# Nanobody design against a Comamonas testosteroni mobilisation domain protein

A glycine, the one residue with no side chain, sits within a helix at this site, one turn from a leucine and with polar and charged residues on either side. The target is a bacterial mobilisation domain-containing protein from Comamonas testosteroni, and the binder is a 117-residue nanobody. All structures and binding outcomes here come from computation, and none has been measured.

Target sequence: MKGEGGTLARFVREKLLQECTSLEQQRAVATYAETVYQLKKIGVNVNQIAFQLNSHQATGVEVLTGLRLVLVDLRLLADSHMDEVLR

Starting nanobody: EVQLVESGGGLVQPGGSLRLSCAASGGISSTAYMGWFRQAPGKEREFVAAIKWGSRRPAYADSVKGRFTISADNSKNTAYLQMNSLKPEDTAVYYCAKHEGGIFDDWGQGTLVTVSS

Folding the sequences together gives this model.
Amino acid sequence: MKGEGGTLARFVREKLLQECTSLEQQRAVATYAETVYQLKKIGVNVNQIAFQLNSHQATGVEVLTGLRLVLVDLRLLADSHMDEVLR
Amino acid sequence: EVQLVESGGGLVQPGGSLRLSCAASGGISSTAYMGWFRQAPGKEREFVAAIKWGSRRPAYADSVKGRFTISADNSKNTAYLQMNSLKPEDTAVYYCAKHEGGIFDDWGQGTLVTVSS
Repeated sequence: MKGEGGTLARFVREKLLQECTSLEQQRAVATYAETVYQLKKIGVNVNQIAFQLNSHQATGVEVLTGLRLVLVDLRLLADSHMDEVLR
Repeated sequence: EVQLVESGGGLVQPGGSLRLSCAASGGISSTAYMGWFRQAPGKEREFVAAIKWGSRRPAYADSVKGRFTISADNSKNTAYLQMNSLKPEDTAVYYCAKHEGGIFDDWGQGTLVTVSS
């Protein structure tokens, strides 16, 4: 997807050059730290789901719903950080 | 550990409405979901709706979208399920549940909803 990569890369590069400041660097560091923290929390949640499956402590619908809510939370986290980076 | 108590179930005619409540015995984390499952006799338990406690963002099963509305009152530690346009297939025991840390870890005792003419 060379055309896709080239067009997307040019768009991203142009956006970053327009918004590059010391404050944006500080936001990027804070966003990275928060993302790492949230990813660790999601990892713990995935381990709890796996434990539930291995121990047969819940039905399939309970586990799948639980996983779906974790994935919704992950998606919203990613969307939130993308918005902050592009501001 | 949080205790969940459902109320508001009962008998109602098709097309009618009921409002279920789920009161929690303690504080609910802003990162938790409170939600509802239901189980009809001889059927598997199914998801109905959930609400993120901090953001109030709802999620619904397709079978209830547009008819059911989930909400929360943090000052009362209570979630509500407003059920409108009820159908006989909504007949079930409705269970409140709390999702935190990736799993549903607290469950209520259930409240029976019967939709029959």

Numbering runs sequentially along each chain and follows no antibody scheme. Each round makes substitutions in the nanobody and is compared with the working design, the best so far. Initially that is the starting sequence, which has no reliably modelled position on the target.

Round 1. Tyr33Thr in CDR1 and Arg57Tyr in CDR2 are together predicted to be deleterious. One aromatic ring is removed and another replaces a positive charge. Neither design docks convincingly, so contacts cannot explain the difference, and the starting sequence is kept.

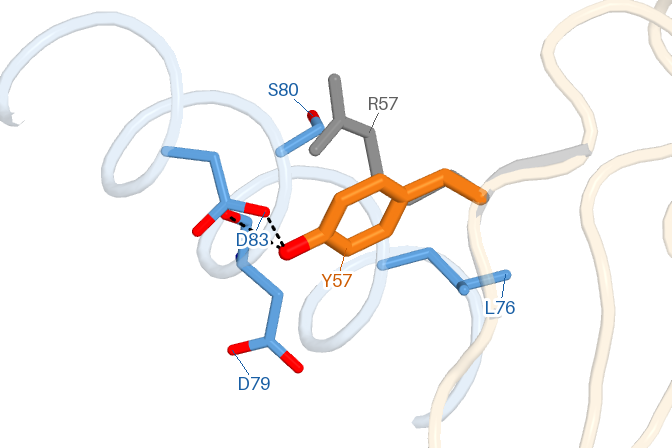
Arg57Tyr near target Leu76, Asp79, Ser80 and Asp83, with the old binder laid onto the new pose (old side chain gray, new orange, target residues blue). Only one of the repeated predictions is pictured each time, with dashes for its possible hydrogen bonds; a bond that most other predictions lack is treated as absent in the text.

Round 2. His99Phe in CDR3 is predicted to be strongly beneficial. A credible complex now appears, with Phe99 lying against target Gly66 and Leu69. Glycine leaves room on the helix surface, and a flat, nonpolar ring probably covers that space and the adjacent leucine better than polar histidine does. This becomes the working design.

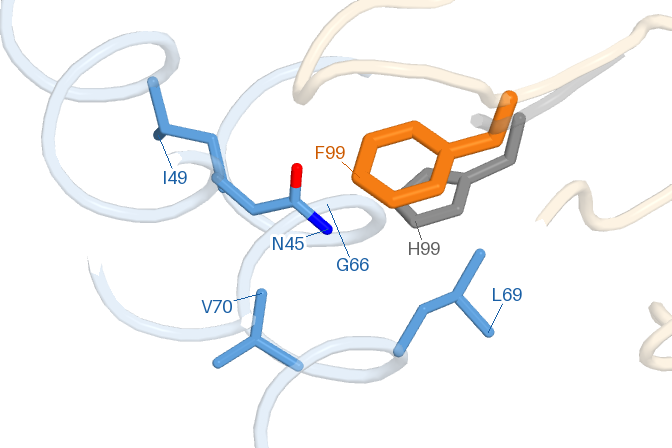
His99Phe with target Asn45, Ile49, Gly66, Leu69 and Val70.

Round 3. For Lys52Trp in CDR2 with Gly101His in CDR3, the prediction is strongly deleterious. In the working design, Lys52 forms a salt bridge with target Asp73, while Gly101 only grazes target Asn45 and Gln48. The variant has no dependable pose. The lost charge pair, the added bulk or both could be responsible.

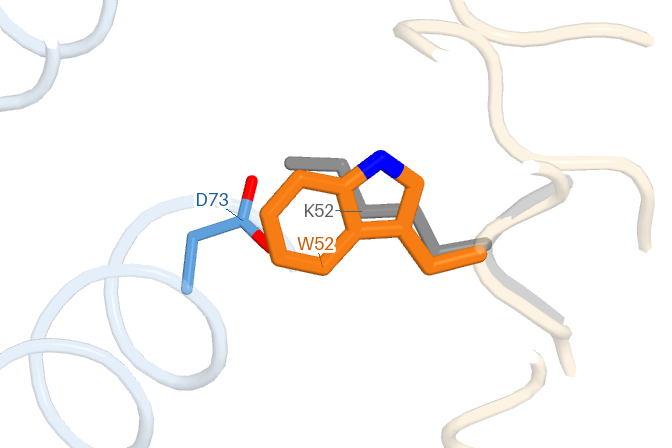
Lys52Trp beside target Asp73.

Round 4. Combining Lys52Asn with Phe99Arg is predicted to be highly deleterious. Neutral asparagine cannot keep the salt bridge to target Asp73, and arginine puts a charge where the ring met target Gly66 and Leu69. The nanobody no longer docks reliably, and either change might account for that.

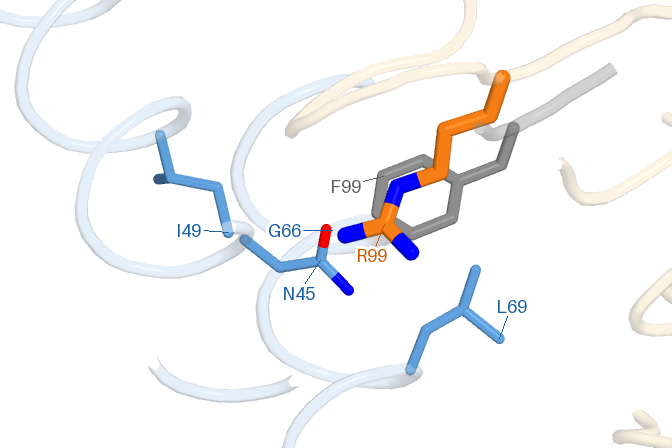
Phe99Arg with target Asn45, Ile49, Gly66 and Leu69.

Round 5. Phe104Ile in CDR3 carries a strongly deleterious prediction. Phe104 rests against target Glu62 and Thr65, whereas the isoleucine variant cannot be placed with confidence. Both side chains are hydrophobic, which suggests that shape matters here.

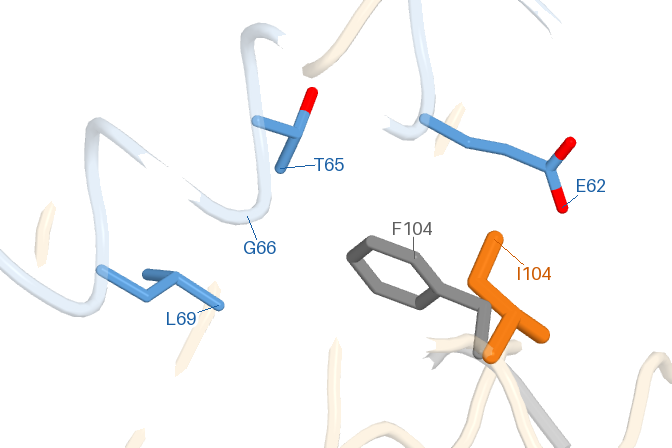
Phe104Ile near target Glu62, Thr65, Gly66 and Leu69, with the variant laid onto the earlier pose.

Round 6. Thr31Asp and Met34Ile, both in CDR1, are predicted to be beneficial. Thr31 has no lasting contact, but Asp31 reaches target Lys41 and forms a salt bridge. Position 34 stays out of contact with either side chain, and the binder's Tyr33 gains packing against target Val72. The new charge pair is a plausible cause, although it is not tested alone. Both substitutions enter the working design.

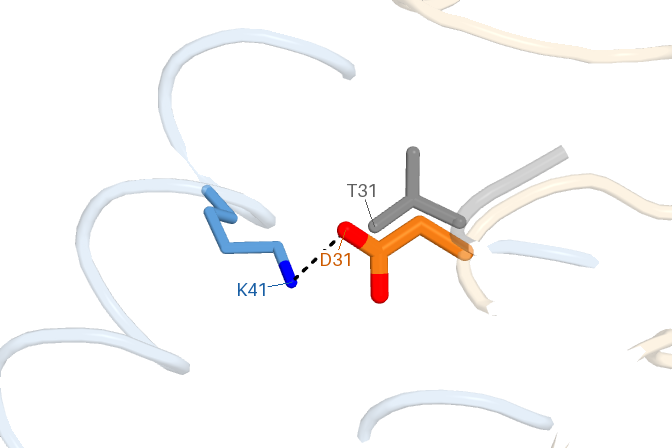
Thr31Asp beside target Lys41.

Round 7. Ala50Asn in CDR2 is predicted to be very deleterious. The alanine methyl group touches target Leu69, and with asparagine no trustworthy pose remains. A larger, polar side chain probably fits poorly against this leucine.

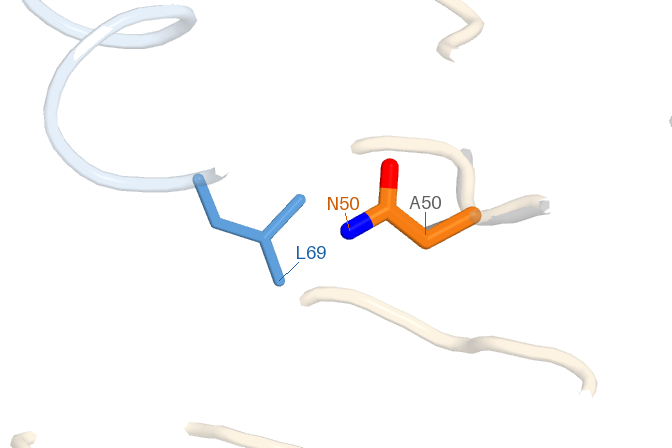
Ala50Asn near target Leu69, with the variant laid onto the earlier pose.

Round 8. Tyr33Ser with Gly102Leu in CDR3 comes out as strongly deleterious in the prediction. Tyr33 lies against target Leu69, Val72 and Asp73, and hydrogen bonds to Asp73 and the Leu69 backbone. The backbone of Gly102 hydrogen bonds to target Asn45. Serine is too short to replace the tyrosine, and leucine may crowd the loop. The variant has no settled pose, and the two effects cannot be separated.

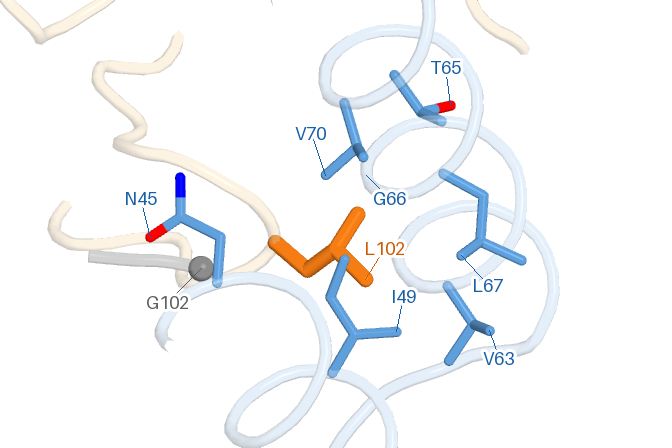
Gly102Leu near target Asn45, Ile49, Val63 and Gly66, with the variant laid onto the earlier pose.

Round 9. Gly101Ser and Gly102Tyr are jointly predicted to be highly deleterious. These glycines bring CDR3 up to target Asn45 and Gln48, with Gly102 supplying the backbone hydrogen bond. Replacing both leaves the docking uncertain, perhaps because side chains take up space or restrict how the loop bends.

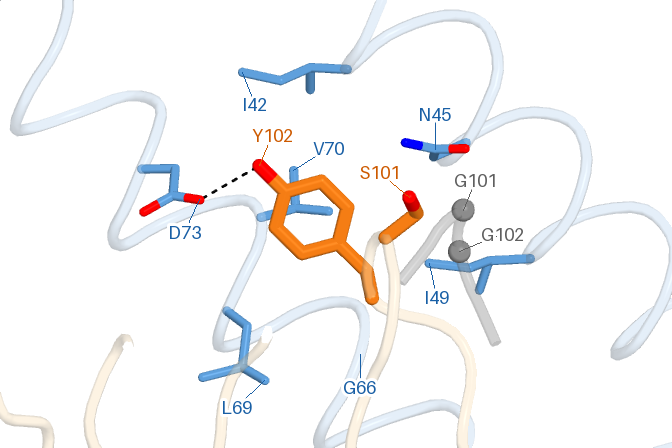
Gly101Ser and Gly102Tyr with target residues including Ile42, Asn45, Ile49, Gly66 and Leu69.

Round 10. Phe104Tyr is predicted to be strongly deleterious. It adds only a hydroxyl to the ring that sits on target Glu62 and Thr65, yet the model can no longer place the binder reliably. The site may have no good way to accommodate a polar group at the ring's tip.

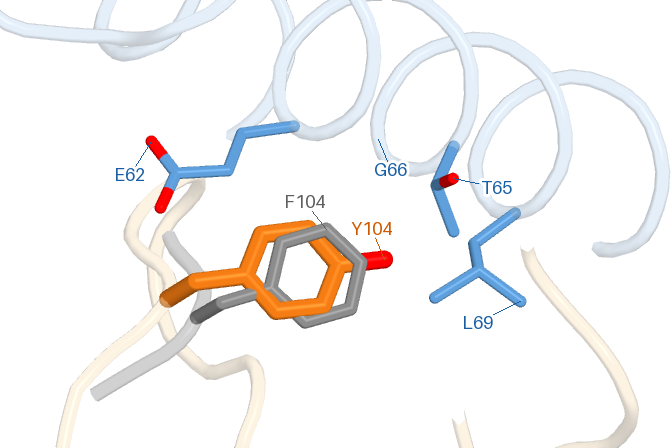
Phe104Tyr with target Glu62, Thr65, Gly66 and Leu69.

Round 11. The prediction for Arg57Thr with Asp105Ser in CDR3 is beneficial. Threonine keeps the arginine's contact with target Leu76 but gives up its salt bridge to target Asp79. Position 105 makes no steady contact before or after, and the binder's Ile103 loses its packing against target Gln52. The contacts do not explain the gain, though they show that the Asp79 bridge is dispensable in this combination. Both substitutions are carried forward.

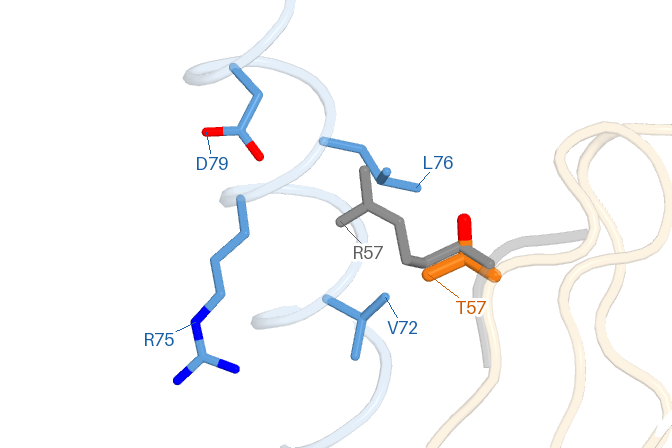
Arg57Thr with target Val72, Arg75, Leu76 and Asp79.

Round 12. Phe104Tyr, on the updated working design, is predicted to be strongly deleterious. Phe104 here touches target Leu69 as well as Glu62 and Thr65, and tyrosine keeps only the latter two. The binder's Tyr60 also loses its backbone hydrogen bond to target Arg68. Binder Arg45 gains a salt bridge to target Glu62, and Ile103 regains target Gln52, but these evidently do not compensate.

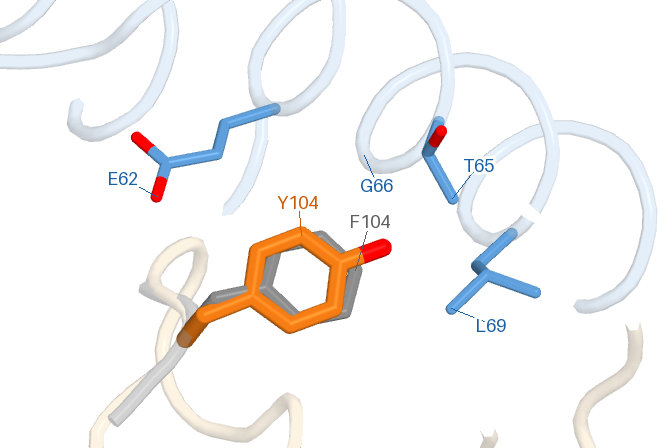
Phe104Tyr in the updated design, with target Glu62, Thr65, Gly66 and Leu69.

Round 13. Thr57Ala together with Phe104Ser is predicted to be deleterious. Ala57 still touches target Leu76. Ser104 hydrogen bonds to target Glu62 but reaches neither Thr65 nor Leu69. The binder's Phe99 picks up target Glu62 and Thr65, and Ile103 picks up target Ile49. Meanwhile Asp31 stops packing on target Lys41, and target Leu69 loses both the Ala50 contact and the Tyr33 hydrogen bond. Phe99 may partly fill in for the missing ring, which could explain why the penalty is milder than for isoleucine or tyrosine, but the substitution at 57 clouds that comparison.

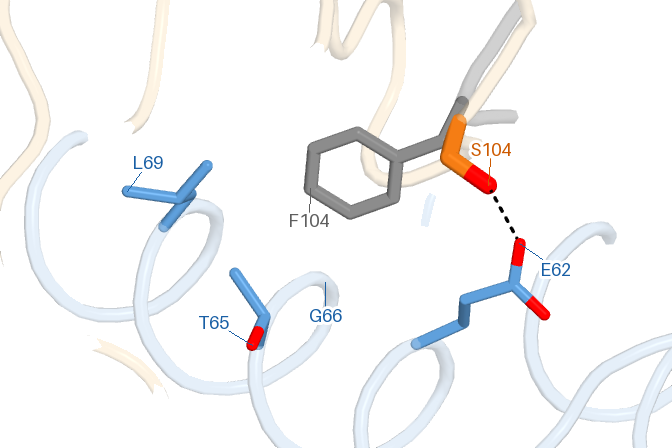
Phe104Ser with target Glu62, Thr65, Gly66 and Leu69.

Round 14. Phe99Ser receives a highly deleterious prediction. Serine holds no steady contact, giving up target Gly66 and Leu69. The binder's Tyr33 loses its Leu69 hydrogen bond and Val72 packing, and Gly102 loses its bond to target Asn45, although Ile103 gains target Ile49 and Gln52. The ring at 99 seems to help seat both CDR1 and CDR3.

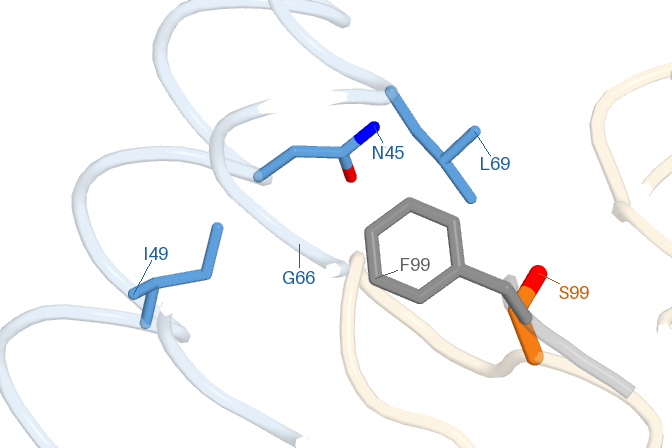
Phe99Ser with target Asn45, Ile49, Gly66 and Leu69.

Round 15. Ala50Val is predicted to be deleterious. Valine still touches target Leu69, but that leucine loses its contact with Phe104 and its backbone hydrogen bond from Tyr33. Taken with the asparagine result, this suggests that space is tight and even nonpolar bulk displaces neighbouring contacts.

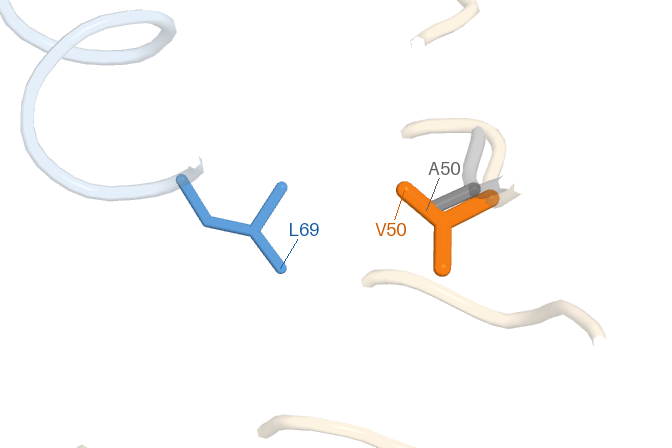
Ala50Val beside target Leu69.

Round 16. With Phe99Leu, the predicted effect is deleterious. Leucine keeps target Leu69 but not Gly66. The Tyr33 bond to Leu69, the Gly102 bond to target Asn45 and the packing of Asp31 on target Lys41 all go, while Ile103 gains target Gln52. The penalty is smaller than with serine, consistent with a nonpolar side chain doing part of the ring's job.

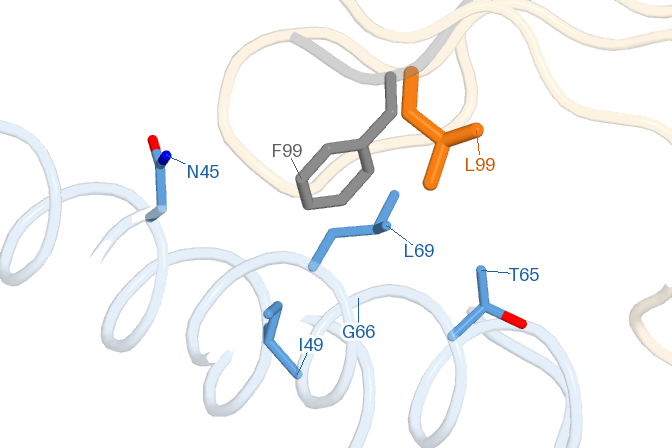
Phe99Leu with target Asn45, Ile49, Thr65, Gly66 and Leu69.

Round 17. Phe104Met is predicted to be very deleterious. Of the ring's three target partners, methionine keeps only Glu62. Phe99 gains target Thr65 and Ile103 gains target Gln52, but Asp31 no longer packs on target Lys41, and target Leu69 loses the Ala50 contact and Tyr33 hydrogen bond. A flexible hydrophobic chain apparently cannot stand in for the flat ring.

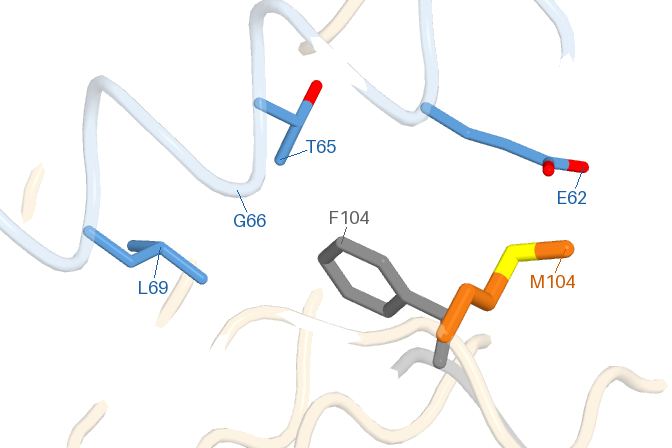
Phe104Met with target Glu62, Thr65, Gly66 and Leu69.

Round 18. Gly102Ile is predicted to be strongly deleterious. The glycine backbone hydrogen bonds to target Asn45, while the isoleucine variant has no credible pose. This single change agrees with the paired leucine and tyrosine results, suggesting that the loop needs glycine's small size or backbone freedom.

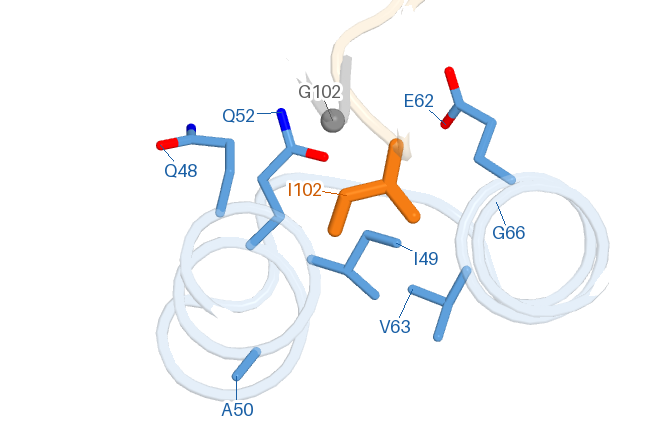
Gly102Ile near target Gln48, Ile49, Gln52, Glu62 and Gly66, with the variant laid onto the earlier pose.

The best design overall is the one from round 11, carrying Thr31Asp, Met34Ile, Arg57Thr, His99Phe and Asp105Ser. It is predicted to be far better than the starting nanobody, with moderate confidence in the modelled interface.

Final nanobody: EVQLVESGGGLVQPGGSLRLSCAASGGISSDAYIGWFRQAPGKEREFVAAIKWGSRTPAYADSVKGRFTISADNSKNTAYLQMNSLKPEDTAVYYCAKFEGGIFSDWGQGTLVTVSS

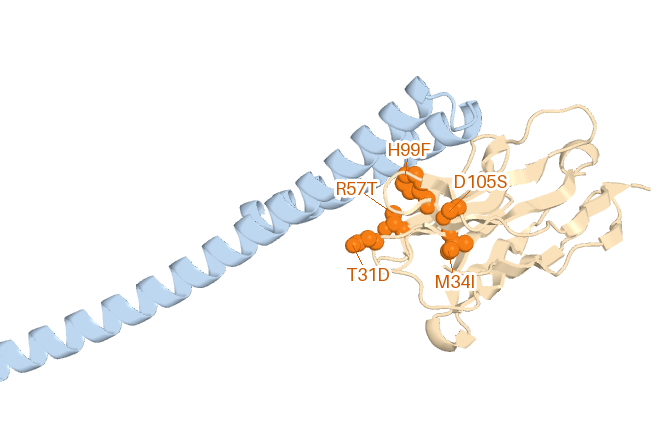
The final complex, with the target pale blue, the binder pale orange and side chains that differ from the start as orange spheres.

The predictions favor a binder that surrounds target Leu69 with closely fitted side chains. Phenylalanine at 99 covers target Gly66 and Leu69, phenylalanine at 104 spans target Glu62, Thr65 and Leu69, and position 50 does best with a small alanine. Tyr33 adds packing and hydrogen bonds from target Leu69 to Asp73, and glycine at 102 brings the backbone to target Asn45, with Ile103 beside target Gln48.

Around this core, the favored design pairs Asp31 with target Lys41 and Lys52 with target Asp73, and rests Thr57 on target Leu76. Positions 31, 33, 52 and 57 change only in combinations, so their individual worth is less certain. The binder's framework also contributes, with Phe37, Phe47 and Trp107 lying along target Val61, Glu62, Thr65 and Arg68, and the Tyr60 backbone bonding to Arg68.

The predictions disfavor replacing either CDR3 phenylalanine, even with tyrosine at 104, enlarging Ala50, or putting a bulky side chain at 102. New polar contacts at target Glu62 do not appear to repay lost packing around Leu69.